Scientist: The target is a bacterial arsenate reductase: MQTVIFACVHNAGRSQMAAAFFNLLADPSEARAVSAGTAPALRVHPEVLEVMKEMGIDLSETRPQKLTDELARQGQLLITMGCGDQCPYVPGLRRDDWPLPDPKGRSIEEVRNVRNEIRTRVYDLLKAEGLSLAESLHGRAGPPPDHSGANKDPGA

The starting nanobody, numbered sequentially along its chain, is: EVQLVESGGGLVQPGGSLRLSCAASGFTFSKFFMSWVRQAPGKGLEWIGRIGTIDYTTYNPSLKSLVTISRDNSKNTLYLQMNSLRAEDTATYYCARYKFPFPLYDEGPLEELAYWGQGTTVTVSS

Predicted complex (target, then binder):
């Protein structure tokens, strides 16, 4: 079991989105994600709630939490997203940084762009770490069956 | 094994209404985005819309006023309600499941549809 920690300053945007995408894609028998902040907000940002609803993800009951030394010691990989020097150093904990803008106070379209970048990076992280996708995601993406010999290009 | 079975097609008169069903099995239905797609005779695929895991829907703008997508997770069933049907709505209607629990990319609403049903045929004619 591998635990990935996603951290930002407030745990109200970037790290919440990353953990949500991770936990929906990863095989839960191999890996899970938690998220935390160095100065957690009281709640997930409203614009973050909205853009994640577009992805079928409801964060309305999710509460930001502090990135404590105890939490950091439970992980194998720490991904930071703007908490810089404020994130604790734990010997032996692998670290990486995703230089992503804070979504707080940005337009909804800017928040969507941050969400989309996080979504891509989480998928790439699973591949880079050799982590399996959840069993229900196994299978091939492919074109629709060609039942009539009609044009197989979409959206004509 | 993922299986999707559409039903409810048939002959309907212009101006009529029809509800299609798609029975899903072999996966946790409530965890996946689903779409309806149609193909008129001799035409390409036309994306109708999708429904998310918390019932957030997105529609092809050209069809938005004519269709409603819904789901019943307790019955593992996806629905397409069609109203004010016209001859141009004659098509084979497919339900499809996304590869991932959410759309991974923003381009091409058909690009991530991994599993398809066999389709059900709707004919709109007098």
């Amino acid at each position: 079991m591998q635990t990935v920690i996603f951290a930002c300053v407030h745990n109200a945007g970037r790290s919440q989105m990353a953990a949500a995408f991770f936990n929906l894609l990863a095989d839960p028998s191999e890996a899970r994600a938690v998220s935390a902040g160095t100065a957690p907000a009281l709640r997930v940002h409203p614009e973050v709630l909205e853009v994640m609803k577009e992805m079928g993800i409801d964060l309305s009951e999710t509460r930001p939490q502090k990135l404590t030394d105890e939490l950091a010691r439970q992980g194998q990989l720490l991904i930071t997203m703007g908490c810089g020097d404020q994130c604790p150093y734990v010997p032996g904990l692998r670290r990486d940084d995703w230089p992503l803008p804070d979504p707080k106070g940005r337009s909804i379209e800017e928040v969507r762009n941050v969400r989309n970048e996080i979504r891509t990076r989480v998928y790439d992280l699973l591949k880079a770490e050799g982590l399996s996708l959840a069993e229900s995601l196994h299978g091939r993406a492919g074109p629709p069956p060609d039942h009539s010999g009609a044009n197989k290009d979409p959206g004509a | 094994e993922v299986q999707l079975v559409e039903s409810g097609g048939g002959l309907v008169q212009p101006g009529g209404s029809l509800r299609l069903s798609c029975a899903a099995s072999g996966f946790t239905f409530s965890k996946f985005f689903m779409s309806w797609v149609r193909q008129a005779p001799g035409k390409g695929l036309e994306w109708i819309g999708r429904i998310g895991t918390i019932d957030y829907t997105t529609y092809n703008p050209s069809l938005k006023s004519l269709v409603t997508i819904s789901r019943d997770n307790s019955k593992n069933t996806l629905y397409l309600q069609m109203n004010s049907l016209r001859a141009e709505d004659t098509a084979t209607y497919y339900c499809a499941r996304y590869k991932f629990p959410f759309p991974l990319y923003d381009e091409g609403p058909l690009e991530e549809l991994a599993y398809w049903g066999q389709g059900t045929t709707v004919t709109v004619s007098s």

Colleague: Every structure and outcome here is a computed prediction, with no experimental measurement behind it.

Scientist: What does F32V do? In the binder's CDR1, F32 rests against target S136 and L137.

Colleague: Predicted affinity is essentially unchanged, so the starting design remains the running best. V32 has no lasting contact, but the binder shifts and gains others, including a backbone hydrogen bond from its A114 to target R140. These may offset the lost ring.

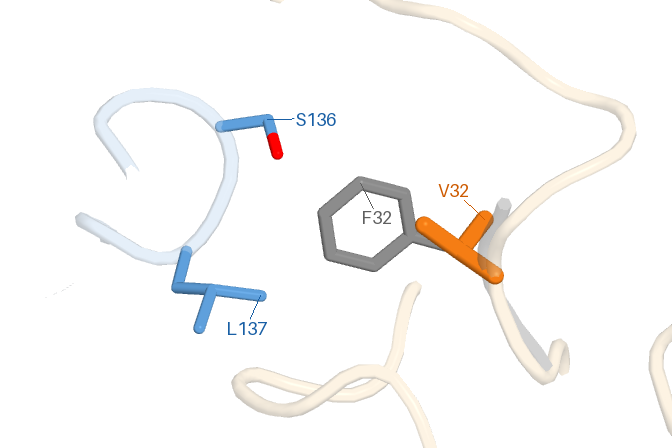
F32V is shown with the old side chain in gray, the new one in orange, and target S136 and L137 in blue. Dashes in these pictures mark polar contacts in a single prediction; a bond that most other predictions lack is treated as absent in the text.

Scientist: What about Y105R in CDR3, where the tyrosine only grazes target R119 and Y123?

Colleague: Predicted binding holds level, and the mutation is not kept. The arginine still brushes target R119 in a shifted pose, suggesting that neither side chain contributes much directly.

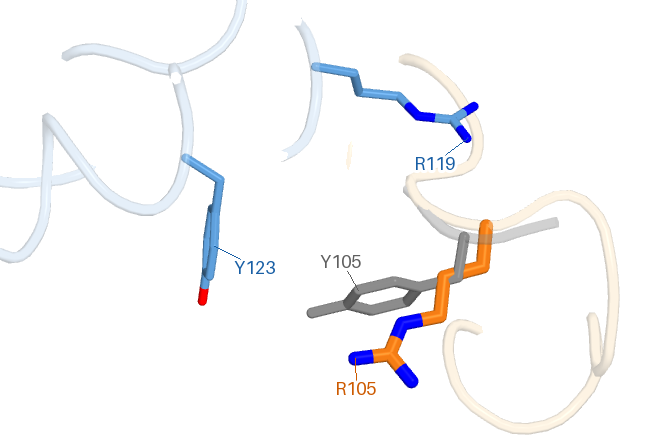
Y105R is shown beside target R119 and Y123.

Scientist: Suppose I54Q, F102L and L104W come together. In CDR2, I54 touches target K53 and G56. In CDR3, F102 nestles among target F21, L24, L25, M55 and R119, while L104 lies against target R119 and Y123, its backbone hydrogen bonding to that arginine.

Colleague: Predicted affinity decreases sharply, and the variant is dropped. No reliable binding arrangement emerges. Leucine may underfill the largely hydrophobic pocket, tryptophan may crowd its neighbors, or glutamine may be too polar, but the effects cannot be separated.

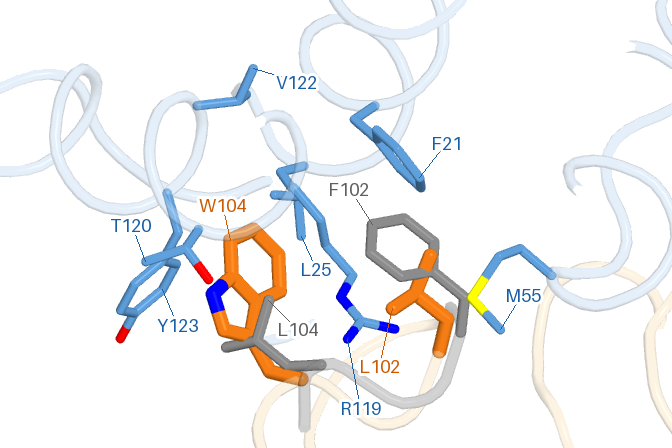
F102L and L104W are laid onto the earlier pose, among target F21, L25, M55, R119 and Y123.

Scientist: How do K99T and P103E fare in CDR3? K99 skims target L137 and A141, and the backbone of binder P103 hydrogen bonds to target R119.

Colleague: The pair is predicted to diminish binding greatly and is set aside. The binder cannot be placed with confidence. Losing proline could loosen the backbone that meets target R119, though the threonine may also matter.

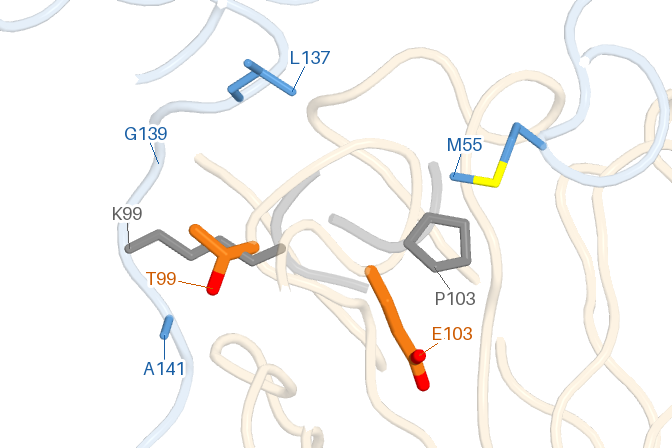
P103E and K99T appear with target M55, L137, G139 and A141.

Scientist: And P101F with Y105W, in the same loop? P101 sits against target L24 and L137, while binder Y105 has only its glancing contacts.

Colleague: There is a large decrease in predicted affinity, so the running best stands. With no dependable pose, I can only infer that two bulkier rings, or the loss of proline's constraint, disturb the loop's fit.

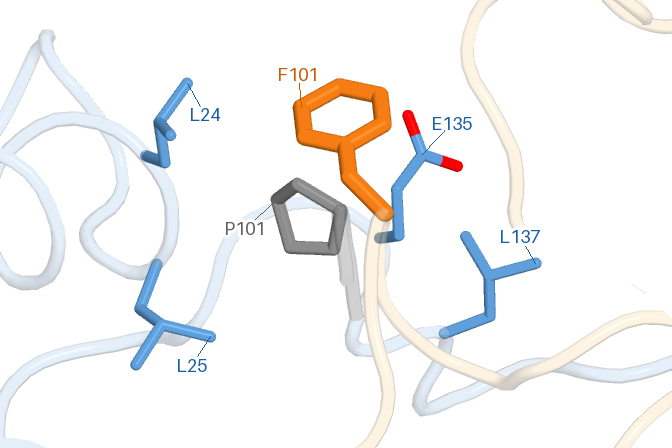
P101F is shown near target L24, L25, E135 and L137.

Scientist: Take P103Y with Y105I, replacing the proline whose backbone bonds to target R119 and the tyrosine that grazes it.

Colleague: Predicted affinity decreases steeply, and neither is kept. The new contacts are too uncertain to describe. Both variants lacking binder P103 fare badly, which fits a role in shaping CDR3, although each carries a second mutation.

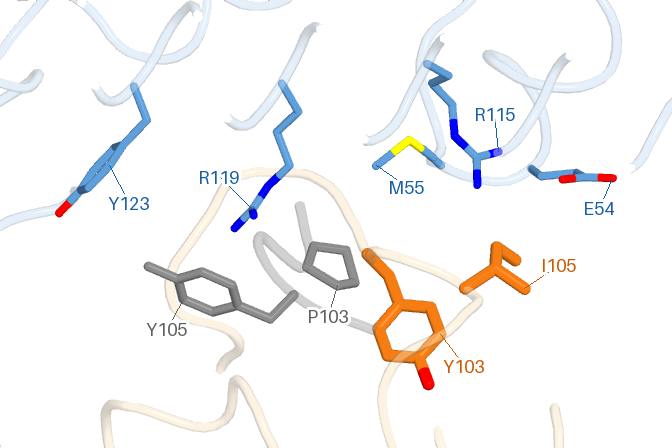
P103Y and Y105I appear with target E54, M55, R115, R119 and Y123.

Scientist: What happens with D106L alone? This CDR3 aspartate hydrogen bonds to target N116 and forms a salt bridge with target R119.

Colleague: It is predicted to diminish binding severely, so the aspartate stays. No convincing pose remains. Leucine is similar in size but has neither a charge nor a side chain that accepts hydrogen bonds, so those polar links probably anchor the loop.

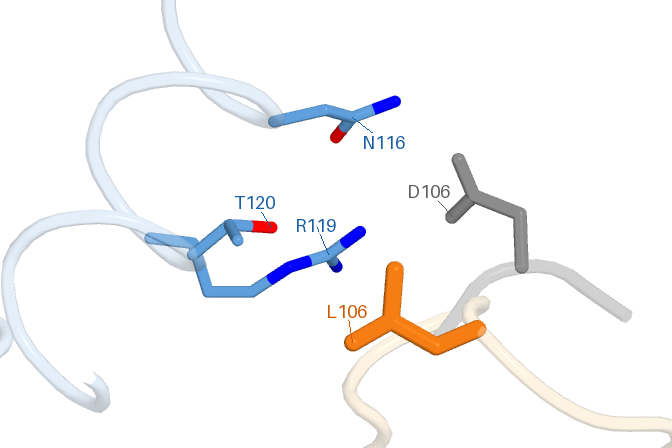
D106L is laid onto the earlier pose beside target N116, R119 and T120.

Scientist: And if F100L accompanies D106L? Binder F100, also in CDR3, leans on target L25 and Y123.

Colleague: Again predicted affinity decreases greatly, with no trustworthy placement, and the variant is discarded. Losing the aspartate could account for that alone, so this says little about binder position 100.

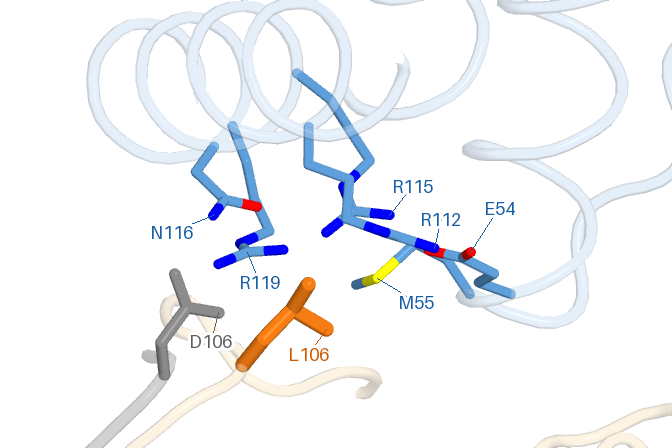
D106L is shown with target E54, M55, R112, R115, N116 and R119.

Scientist: How about F32Y with G108P? Binder F32 contacts target S136 and L137, while G108 in CDR3 has no consistent partner.

Colleague: Predicted affinity increases, making this the running best. Neither new residue holds a contact, but the pose moves: binder F100 reaches target L133 and binder P103 meets target M55, while binder T53 and I54 lose their contacts with target G56. Proline might stiffen CDR3 in a useful shape, but neither mutation is isolated.

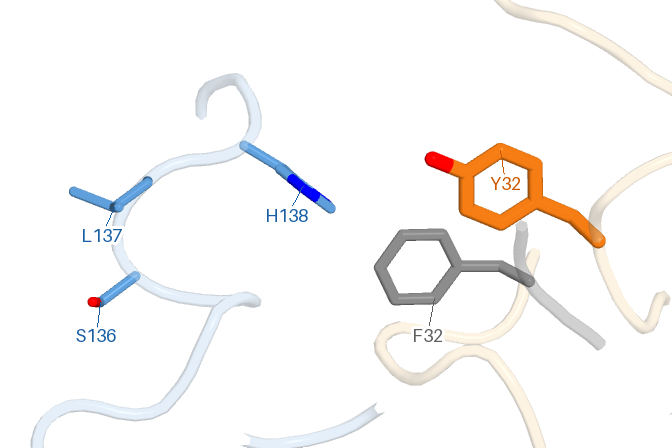
F32Y is shown beside target S136, L137 and H138.

Scientist: On that background, what do Y105K and L110F do in CDR3? The tyrosine brushes target R119, and the leucine has no persistent contact.

Colleague: Together they are predicted to diminish binding, and both are left behind. The pose shifts, yet lysine still only grazes target R119 and phenylalanine finds no stable partner. The contacts do not explain the loss.

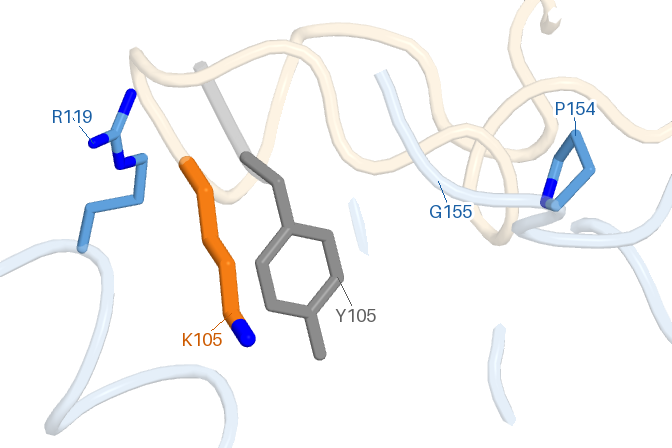
Y105K appears with target R119, P154 and G155.

Scientist: What about Y105K by itself, at that same light contact with target R119?

Colleague: Predicted affinity decreases here too, so tyrosine stays. Lysine keeps the faint contact, while binder P103 loses target M55. Repulsion from target R119 is conceivable, but arginine made no difference here earlier, so charge alone is an incomplete explanation.

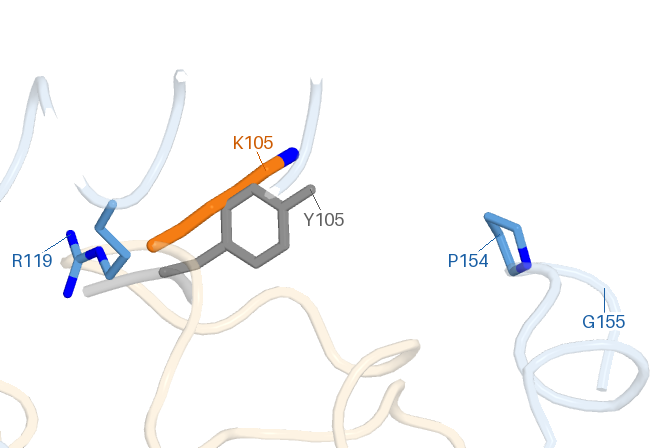
Y105K is shown near target R119, P154 and G155.

Scientist: What comes of I54L in CDR2? In the running best, the isoleucine touches only target K53.

Colleague: It is predicted to boost binding greatly and joins the running best. Leucine contacts both target K53 and G56, and nearby binder Y56 gains a hydrogen bond to target E50 and packing against target K53. Leucine branches farther from the backbone than isoleucine, which may let CDR2 settle closer where the target's helix gives way to a loop.

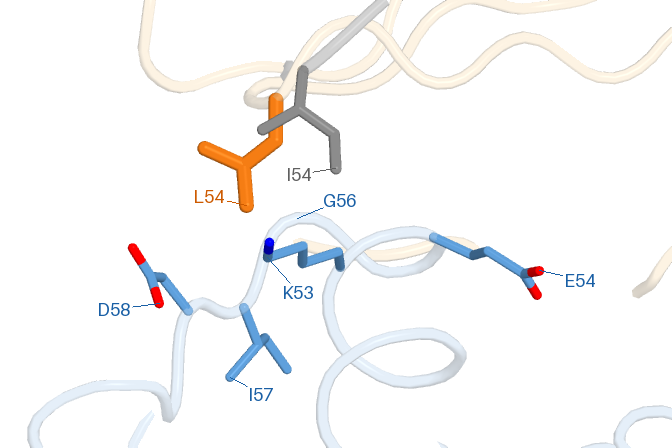
I54L is shown among target K53, E54, G56, I57 and D58.

Scientist: And F33W? That CDR1 phenylalanine lies against target M55 and G56.

Colleague: Predicted affinity decreases, and this variant is not adopted. Tryptophan contacts target E54 and M55 and hydrogen bonds to the M55 backbone. However, the pose shifts, binder Y56 loses target E50 and K53, and binder P103 loses target M55. Accommodating the larger ring may cost more than the new contacts return.

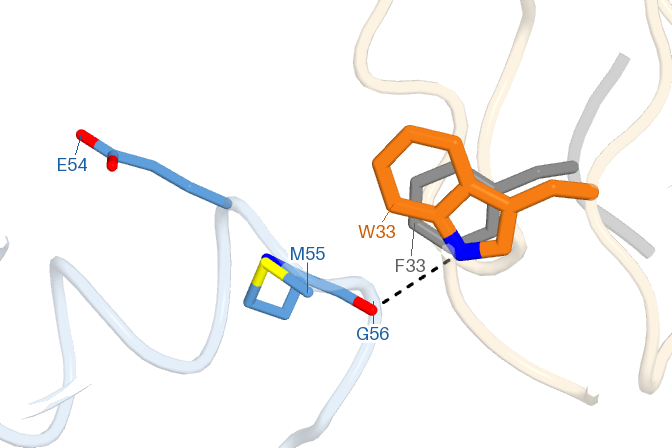
F33W appears beside target E54, M55 and G56.

Scientist: What does L54A do, given that the binder's leucine rests on target K53 and G56?

Colleague: The mutation is predicted to diminish binding, so leucine is retained. Alanine keeps target K53, but in the altered pose both it and binder F33 lose target G56. A methyl group is probably too short to cover this surface.

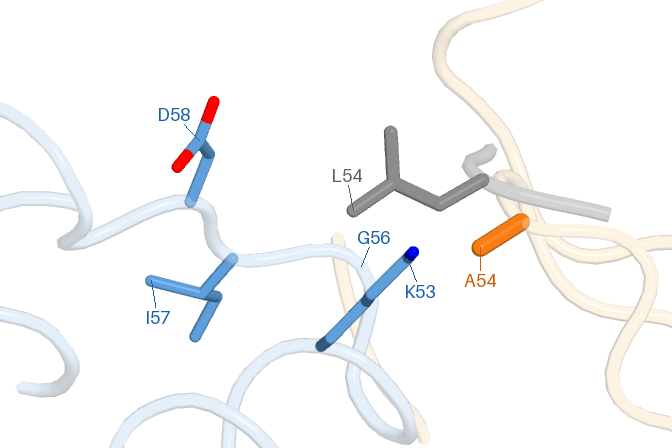
L54A is shown with target K53, G56, I57 and D58.

Scientist: Consider F33W, G52N and Y105R together. Binder F33 touches target M55 and G56, G52 in CDR2 has no regular contact, and binder Y105 skims target R119.

Colleague: Predicted affinity increases, and all three enter the running best. Binder N52 hydrogen bonds to the backbone of target K53 and E54 and touches G56. Binder W33 again bonds to the target M55 backbone, while binder R105 stays peripheral. The pose shifts, and binder Y56 loses its bond to target E50. Since F33W alone was unfavorable and Y105R earlier neutral, asparagine and tryptophan may cooperate along this stretch of backbone, but no variant isolates G52N.

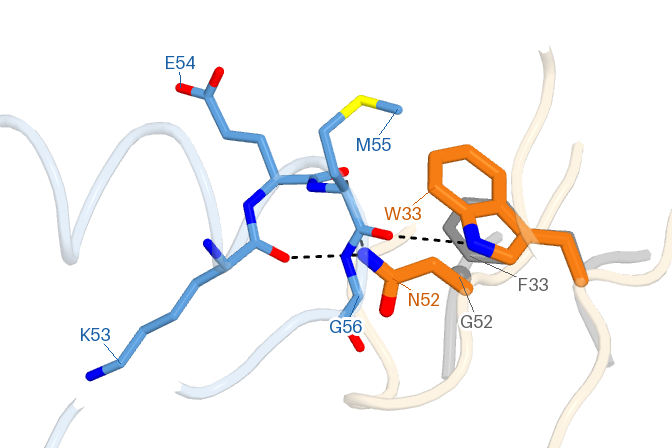
F33W and G52N appear with target K53, E54, M55 and G56.

Scientist: What about N52H, P109N and L110V? Binder N52 makes those backbone bonds, and in CDR3, P109 touches target D153 while L110 has no steady partner.

Colleague: This combination is predicted to diminish binding sharply and is not kept. None of the new residues maintains a contact, and binder W33, L54 and Y56 each lose some packing. Histidine's ring may be unable to match the amide's hydrogen bond geometry, though the CDR3 mutations could share the blame.

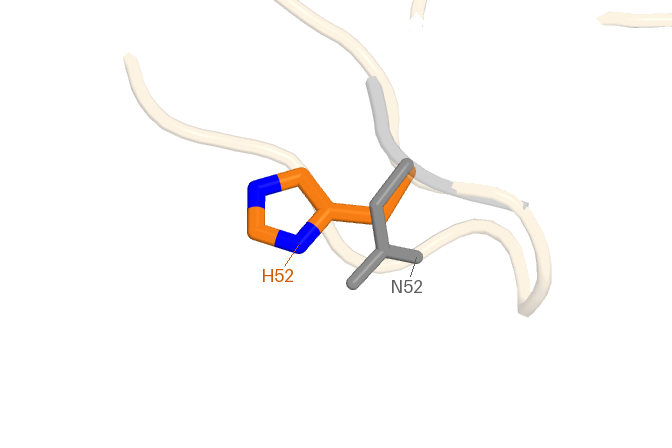
N52H is shown with the old binder laid onto the new pose, and no target residue near enough to draw.

Scientist: Which design is best overall?

Colleague: The one carrying F32Y, F33W, G52N, I54L, Y105R and G108P, with predicted affinity far above the start and a confidently modelled interface: EVQLVESGGGLVQPGGSLRLSCAASGFTFSKYWMSWVRQAPGKGLEWIGRINTLDYTTYNPSLKSLVTISRDNSKNTLYLQMNSLRAEDTATYYCARYKFPFPLRDEPPLEELAYWGQGTTVTVSS

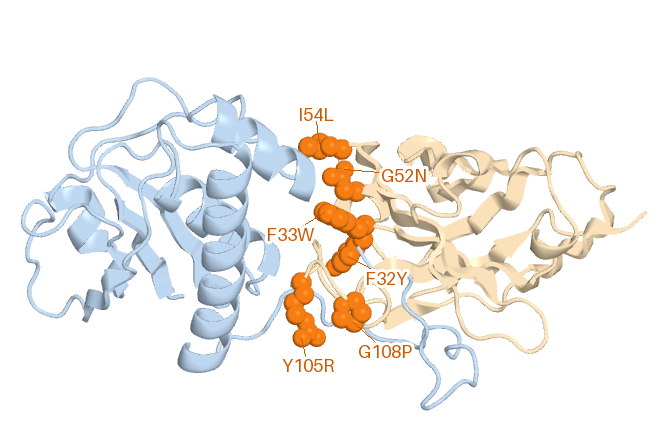
The whole final complex shows the target in pale blue and the binder in pale orange, with side chains that differ from the start as orange spheres.

Scientist: So what does this target want from a binder?

Colleague: The predictions favor two main contact regions. In one, a hydrophobic CDR3 stretch of F100, P101, F102 and L104 covers target F21, L24, L25, M55 and Y123. Alongside it, target R119 is held by the backbone of binder P103 and L104 and by an acidic side chain at binder 106.

In the other, CDR1 and CDR2 meet target K53 through D58. Leucine is favored at binder 54 over isoleucine or alanine, with binder Y56 packing nearby. Hydrogen bond donors at binder 33 and 52 suit the target's backbone there, although tryptophan at 33 is favored only in the combination containing N52 and R105.

The predictions argue against a hydrophobic replacement for binder D106, a very small side chain at 54, or lysine at 105. More tentatively, because those mutations came in groups, they favor preserving binder N52, F102 and the CDR3 prolines.